The target was a DUF222 domain-containing protein from Amycolatopsis.

Target sequence: MASNATPSPDAVALADRLGELLAAKRSADAEIGALLVEIEQRGVMELFGYRSVARLLEHLADMPKPVAERAVKRARLVNPGRNLDGSPIPALAPGTGAAARAGRLSDPMIDVITDVLTQVPPEHRLSAEANLLTFAEQAGHKQVAALGARILAHLAPDGPAPEDTEPSFPPGNCSCAGKEPGCGS

Starting minibinder sequence: SDEELERVEKILKKIVKVQKGSDKEEIKFSIKIFLEILKLMGVSEENIKKAKDLFEKVIKELQ

Predicted structure:
Amino acid sequence: MASNATPSPDAVALADRLGELLAAKRSADAEIGALLVEIEQRGVMELFGYRSVARLLEHLADMPKPVAERAVKRARLVNPGRNLDGSPIPALAPGTGAAARAGRLSDPMIDVITDVLTQVPPEHRLSAEANLLTFAEQAGHKQVAALGARILAHLAPDGPAPEDTEPSFPPGNCSCAGKEPGCGS
Amino acid sequence: SDEELERVEKILKKIVKVQKGSDKEEIKFSIKIFLEILKLMGVSEENIKKAKDLFEKVIKELQ
């Protein structure tokens, strides 16, 4: 079988066009997220009869409720909020928000990065985010999650997780025979 | 390989840029994360050591 080592120029052009469209869609989704946070902060959704910005989004975008709720949750993590006096509250993951607005991040990637950052102490959050974002340019969300796990292991005061399983004993260490809880698999 | 070192250098430049002005504990933390990135990319231990030495030198030059 001949290899596919060199795609044709037409195939490259199709892939480039798809990438451009995905980046544009991701950028628009990120701008929607920023707007949702502002709508929520100002209570604008209530002026239109909605009890939450997620309900507003559910109806305006014709999306399922859980999808809308996840989109709002994601948006809160990467966009700044405001205190009662109008002063800003920094986003948990502002660099992630900037990369998302640039069209560089899929939703699963944003979710992986922000999930890790909620577990990182504040003093290390800037560095952790920068490294996760840099690796995200080279890798998919599953590999970035693996980096996140290694970051959290380095921060854990009691060391890494136990070796897998062991032992063996009754199933607990955890052999999964008998379906004992605590095997961790 | 020489391509491996180029990839490492590209990542190093981006991380160093973010660390400009950071305190010592942030720099030490970033070095640890950088090394984990290289391990996940499959970089050889020889080149990981070279990259660590280079990172420490470049950070000193920035601050």

All structures and binding outcomes described here were predicted by computation, and none was measured experimentally.

Carrying K14E, E25L and E36L, the variant of the first trial was predicted to be a much weaker binder than the starting design. Originally, binder Lys14 had formed a salt bridge with target Glu137, while binder Glu36 had paired with target Arg150 and hydrogen-bonded to His154. Binder Glu25 had only grazed target His124. The variant could not be placed reliably on the target. Setting one acid opposite another and removing the partner of Arg150 were both plausible causes, and the starting sequence remained the working design.

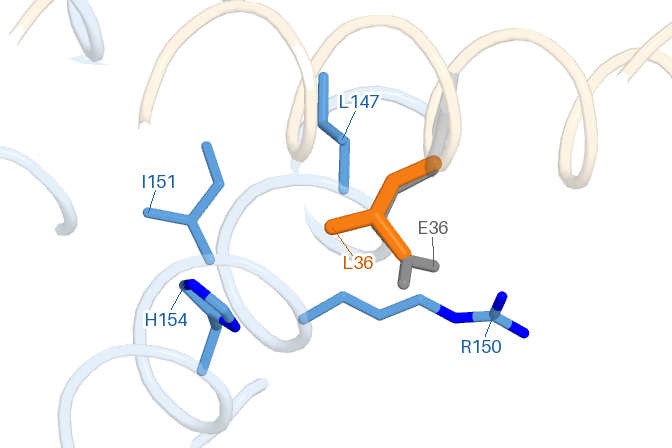
E36L is shown with target Leu147, Arg150, Ile151 and His154, with the old side chain in gray, the new one in orange and target residues in blue. In every panel, a dashed line is a polar contact in that particular model; the description keeps to bonds found in a majority of the models.

When I11L, K14H and I15N were applied to the binder's first helix, binding was expected to weaken. Leu11 only brushed target Thr134, against which Ile11 had packed, and His14 lost the salt bridge to Glu137. Asn15 replaced packing against target Asn131 with a hydrogen bond, and binder Phe29 lost contact with target Ile151. The new polar bond apparently did not offset the looser packing, and the mutations were dropped.

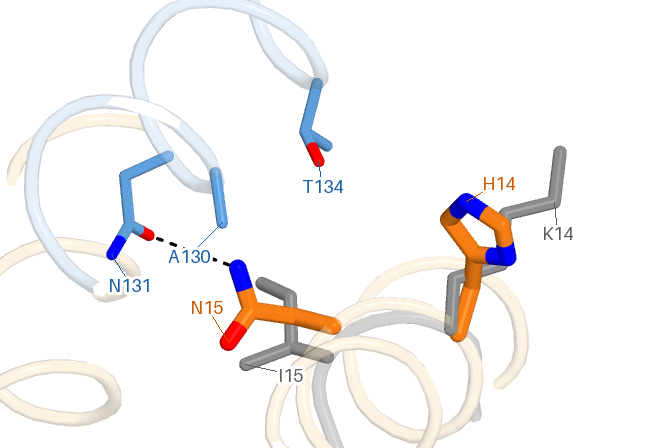
I15N and K14H are shown with target Ala130, Asn131 and Thr134, with the old binder laid onto the new pose.

The predicted effect of E36I, in the second helix, was much weaker binding. Ile36 packed against target Leu147 and Arg150 but could supply neither the salt bridge to Arg150 nor the hydrogen bond to His154. Binder Leu40 also lost its contacts with target Ala146 and Arg150, although Phe29 gained one with His154. This lone substitution, which was discarded, suggested that the site needed polar pairing more than added hydrophobic surface.

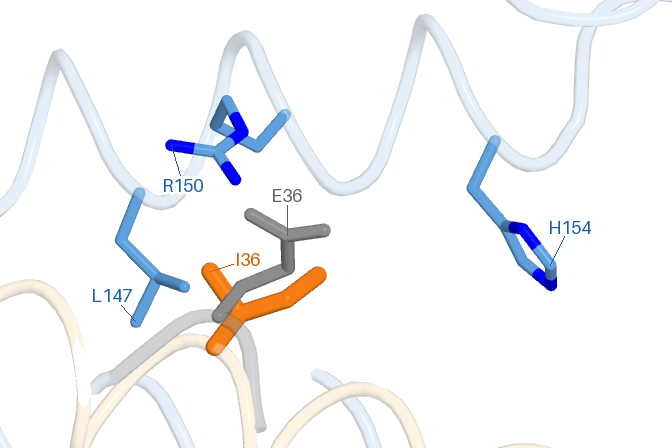
E36I is shown with target Leu147, Arg150 and His154.

Against the working design, I33V was predicted to yield a better binder. Valine, one carbon smaller than isoleucine, kept the packing against target Asn131 and Ile151 from the middle of the second helix. Elsewhere, binder Ile11 reached target Gln138, and the backbone of binder Phe34 gained a hydrogen bond to Asn131. The smaller side chain may have let the helices settle more closely on the target. This variant became the working design.

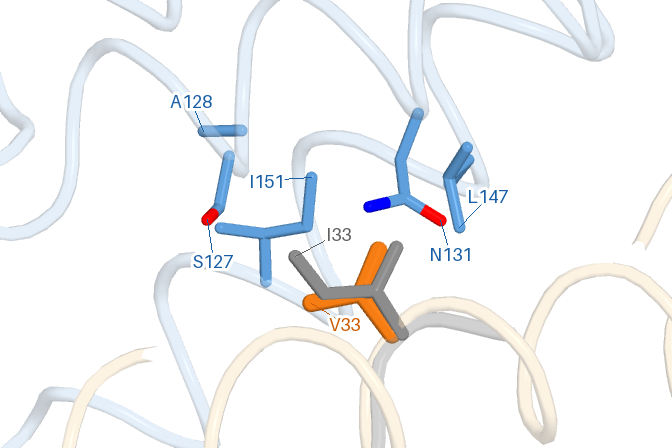
I33V is shown with target Ser127, Ala128, Asn131, Leu147 and Ile151.

The next trial combined I11Q, I15K and F29W. Relative to the working design, predicted affinity fell sharply. Binder Ile11 and Ile15 had covered target Asn131, Thr134 and Gln138, while Phe29 had nestled among target His124, Ser127, Ala128, Ile151 and Leu155. No dependable model of the complex emerged, and the variant was set aside. Polar replacements for the isoleucines or crowding by tryptophan could each have been responsible.

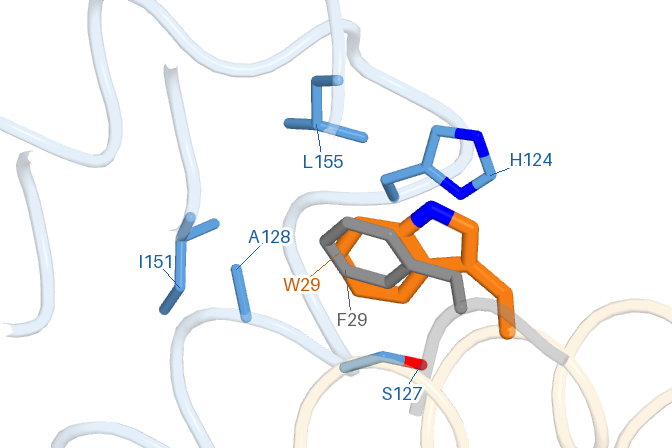
F29W is shown with target His124, Ser127, Ala128, Ile151 and Leu155.

With E26H, F34Q and K39Q, the variant was computed to bind far more weakly than the working design. Binder Glu26 had hydrogen-bonded to target His124 and Ser127, whereas Lys39 had scarcely met Arg150. Phe34 had bonded to target Asn131 through its backbone, so its ring may have mattered chiefly to the binder's own fold. The binding position became uncertain, perhaps through loss of the carboxylate or of that ring, and none of the mutations was kept.

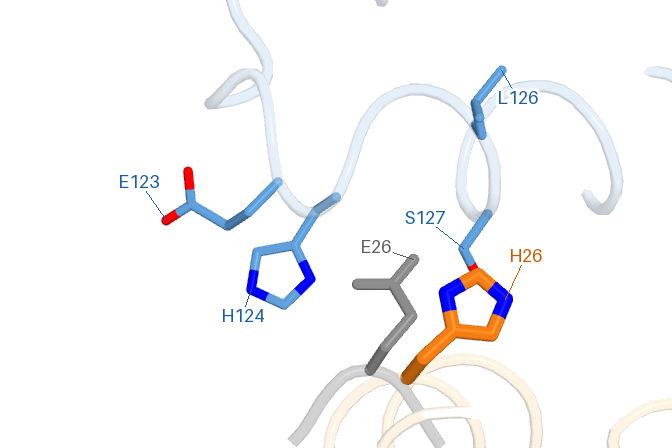
E26H is shown with target Glu123, His124, Leu126 and Ser127.

When F34A, E36Y and I37T were introduced, association with the target was expected to weaken greatly. Binder Ile37 had packed against target Asn131, Phe135 and Leu147, a largely hydrophobic site that threonine would fill less well. Tyrosine removed the charge facing target Arg150, and alanine removed the ring at binder position 34. With no credible bound arrangement to inspect, these effects could not be separated, and the working design stood.

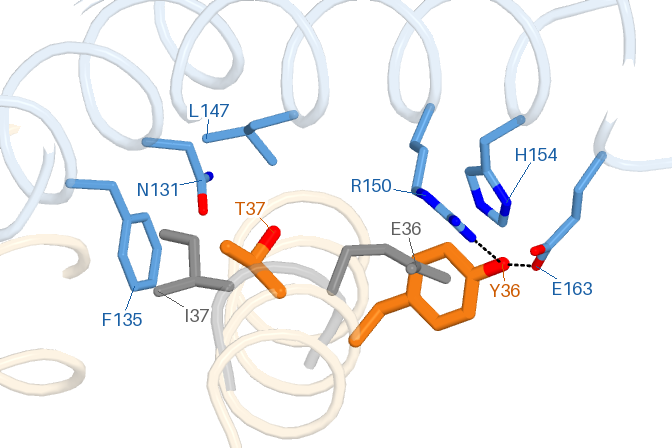
E36Y and I37T are shown with target Asn131, Phe135, Leu147, Arg150, His154 and Glu163.

The modelled effect of F29I was a large loss of binding. Binder Phe29 had bridged two target helices, touching His124, Ser127 and Ala128 on one and Ile151 and Leu155 on the other. This single mutation left the complex without a well-defined pose and was rejected. Hydrophobicity alone thus seemed insufficient, possibly because a short, branched side chain could not span the site as the flat ring had.

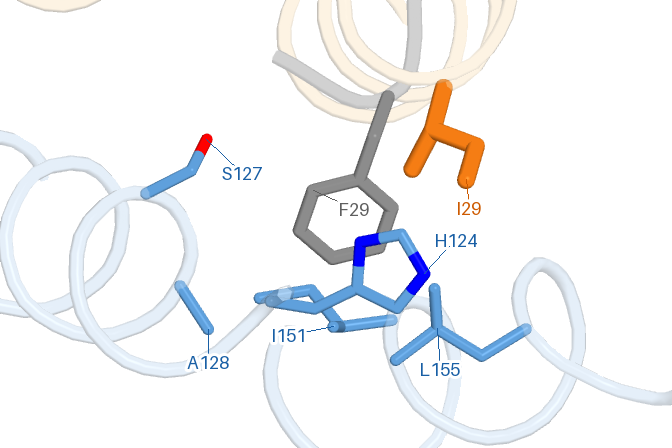
F29I is shown with target His124, Ser127, Ala128, Ile151 and Leu155.

Compared with the working design, E26K, F29I and M41T together were predicted to give a far poorer binder. Lysine could not accept hydrogen bonds from target His124 and Ser127 as Glu26 could, while binder Met41 had lain only lightly against target Phe135 and Gln138. The variant had no reliable pose and was abandoned. Because F29I alone had produced a similar result, little could be inferred about its companions.

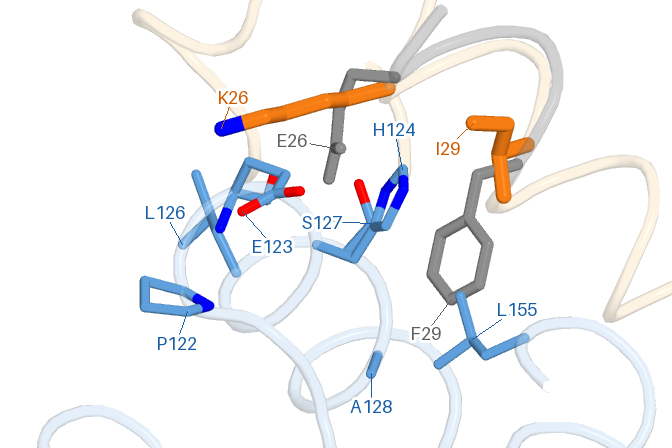
F29I and E26K are shown with target Pro122, Glu123, His124, Leu126, Ser127, Ala128 and Leu155, with the variant laid onto the earlier design's pose.

Another trial joined I11A, E26A and L40W. Computed affinity was greatly lowered relative to the working design. The alanines stripped away side chains that had packed on target Thr134 and Gln138 and bonded to His124 and Ser127, respectively. Binder Leu40 had fitted among target Phe135, Ala146, Leu147 and Arg150, where tryptophan may have been too bulky. No convincing complex was obtained to distinguish these explanations, and the mutations were not retained.

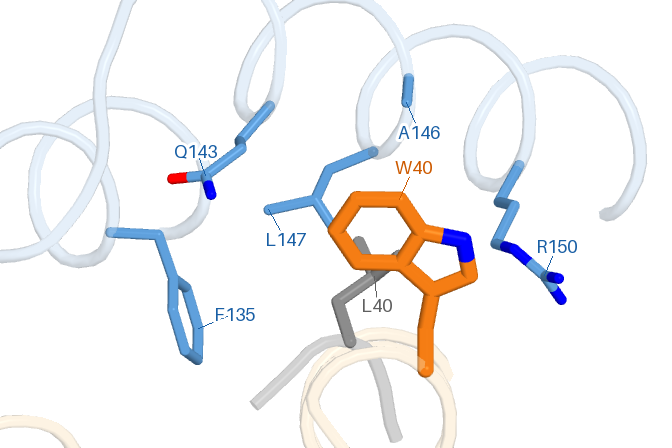
L40W is shown with target Phe135, Gln143, Ala146, Leu147 and Arg150.

Carrying K32P, V33H and L40F, the binder was predicted to be much weaker than the working design. Binder Lys32 had hardly touched target His154, but proline there risked breaking the second helix. Histidine put a larger, polar ring where Val33 had met target Asn131 and Ile151, and phenylalanine added bulk beside target Phe135. Any of these might explain why the binder could not be positioned with confidence, and it was discarded.

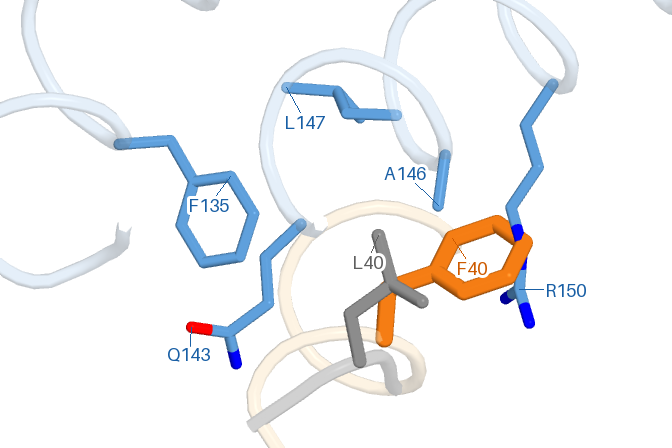
L40F is shown with target Phe135, Gln143, Ala146, Leu147 and Arg150, with the variant laid onto the earlier design's pose.

When R7L, I11M and E36D were applied, binding was expected to strengthen. Binder Arg7 had made no stable contact, whereas Leu7 packed against target Gln138, and Met11 preserved the contacts with Thr134 and Gln138. Asp36 no longer packed on target His154 but retained its hydrogen bond and the salt bridge to Arg150. Binder Lys32 and Val33 gained packing on target His154 and Leu147, respectively, while Lys14 left Thr134. Extending the hydrophobic face while preserving the acid plausibly helped, although no mutation could be credited individually. All three joined I33V in the working design.

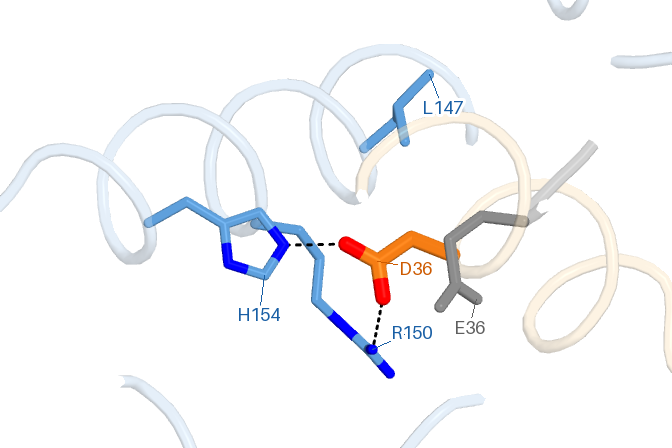
E36D is shown with target Leu147, Arg150 and His154.

The expected effect of K14Q was that binding became neither stronger nor weaker. Binder Lys14 had packed against target Glu137 and formed a salt bridge with it, and glutamine substituted a hydrogen bond to the same residue. A neutral polar partner therefore seemed adequate here, but with no clear gain, lysine was kept.

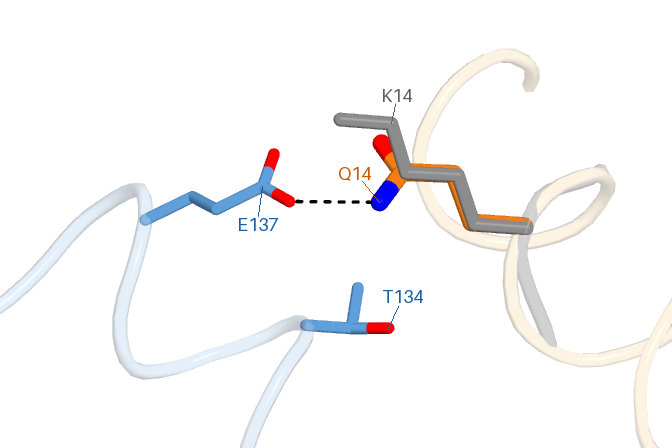
K14Q is shown with target Thr134 and Glu137.

Against the working design, S22Q was predicted to leave binding essentially unchanged. Ser22, in a binder loop, had no persistent target contact, and the longer glutamine merely skimmed target Leu126 and Ser127. Binder Glu26 meanwhile lost its packing on Ser127. The position appeared peripheral, and serine remained.

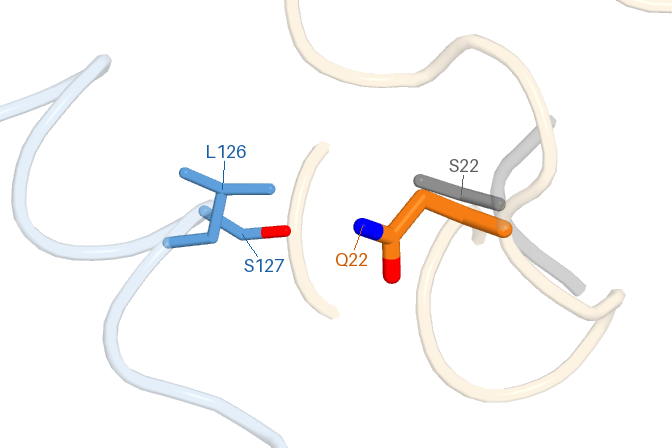
S22Q is shown with target Leu126 and Ser127.

A further trial brought together K14Q, K32R and K39E. Modelled affinity dropped far below that of the working design. Gln14 now hydrogen-bonded to target Thr134 instead of Glu137, and Arg32 packed on His154 as lysine had. Glu39 formed a salt bridge with target Arg150, where Lys39 had only grazed Glu163. In the binder's first helix, however, Met11 lost target Thr134, and Ile15 lost both Asn131 and Thr134. Since K14Q alone had been tolerated, the other mutations or the combination may have shifted the binder, though the local contacts did not reveal how. The variant was not adopted.

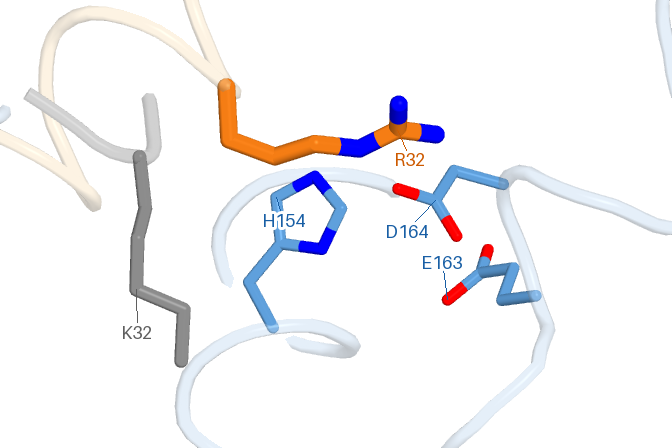
K32R is shown with target His154, Glu163 and Asp164.

The best design overall carried R7L, I11M, I33V and E36D. It had a confidently modelled interface and was predicted to bind far better than the starting design.

Final sequence: SDEELELVEKMLKKIVKVQKGSDKEEIKFSIKVFLDILKLMGVSEENIKKAKDLFEKVIKELQ

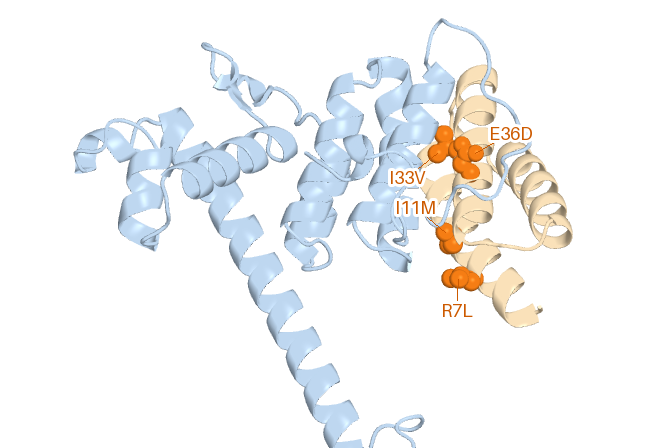
The whole final complex is shown with the target in pale blue, the binder in pale orange and the side chains that differ from the start as orange spheres.

Taken together, the predictions favored a binder with a closely fitted hydrophobic face and precisely placed acids. The clearest preferences were for phenylalanine at binder position 29, between target His124 and Leu155, a small valine at 33, against Asn131, Leu147 and Ile151, and an acid at 36, facing Arg150 and His154. With support only from combined mutations, they also favored Glu26 beside target His124 and Ser127, aliphatic residues at 37 and 40 against Phe135 and Leu147, and nonpolar residues at 7, 11 and 15 along Asn131, Thr134 and Gln138. Position 14 accepted lysine or glutamine opposite target Glu137, and loop position 22 accepted serine or glutamine. The changes most clearly to be avoided were replacing the ring at 29 or the acid at 36 with isoleucine. Larger rings at 29, 33 or 40, loss of Phe34 and proline within the second helix appeared only in variants predicted to bind poorly, although their individual effects were not isolated.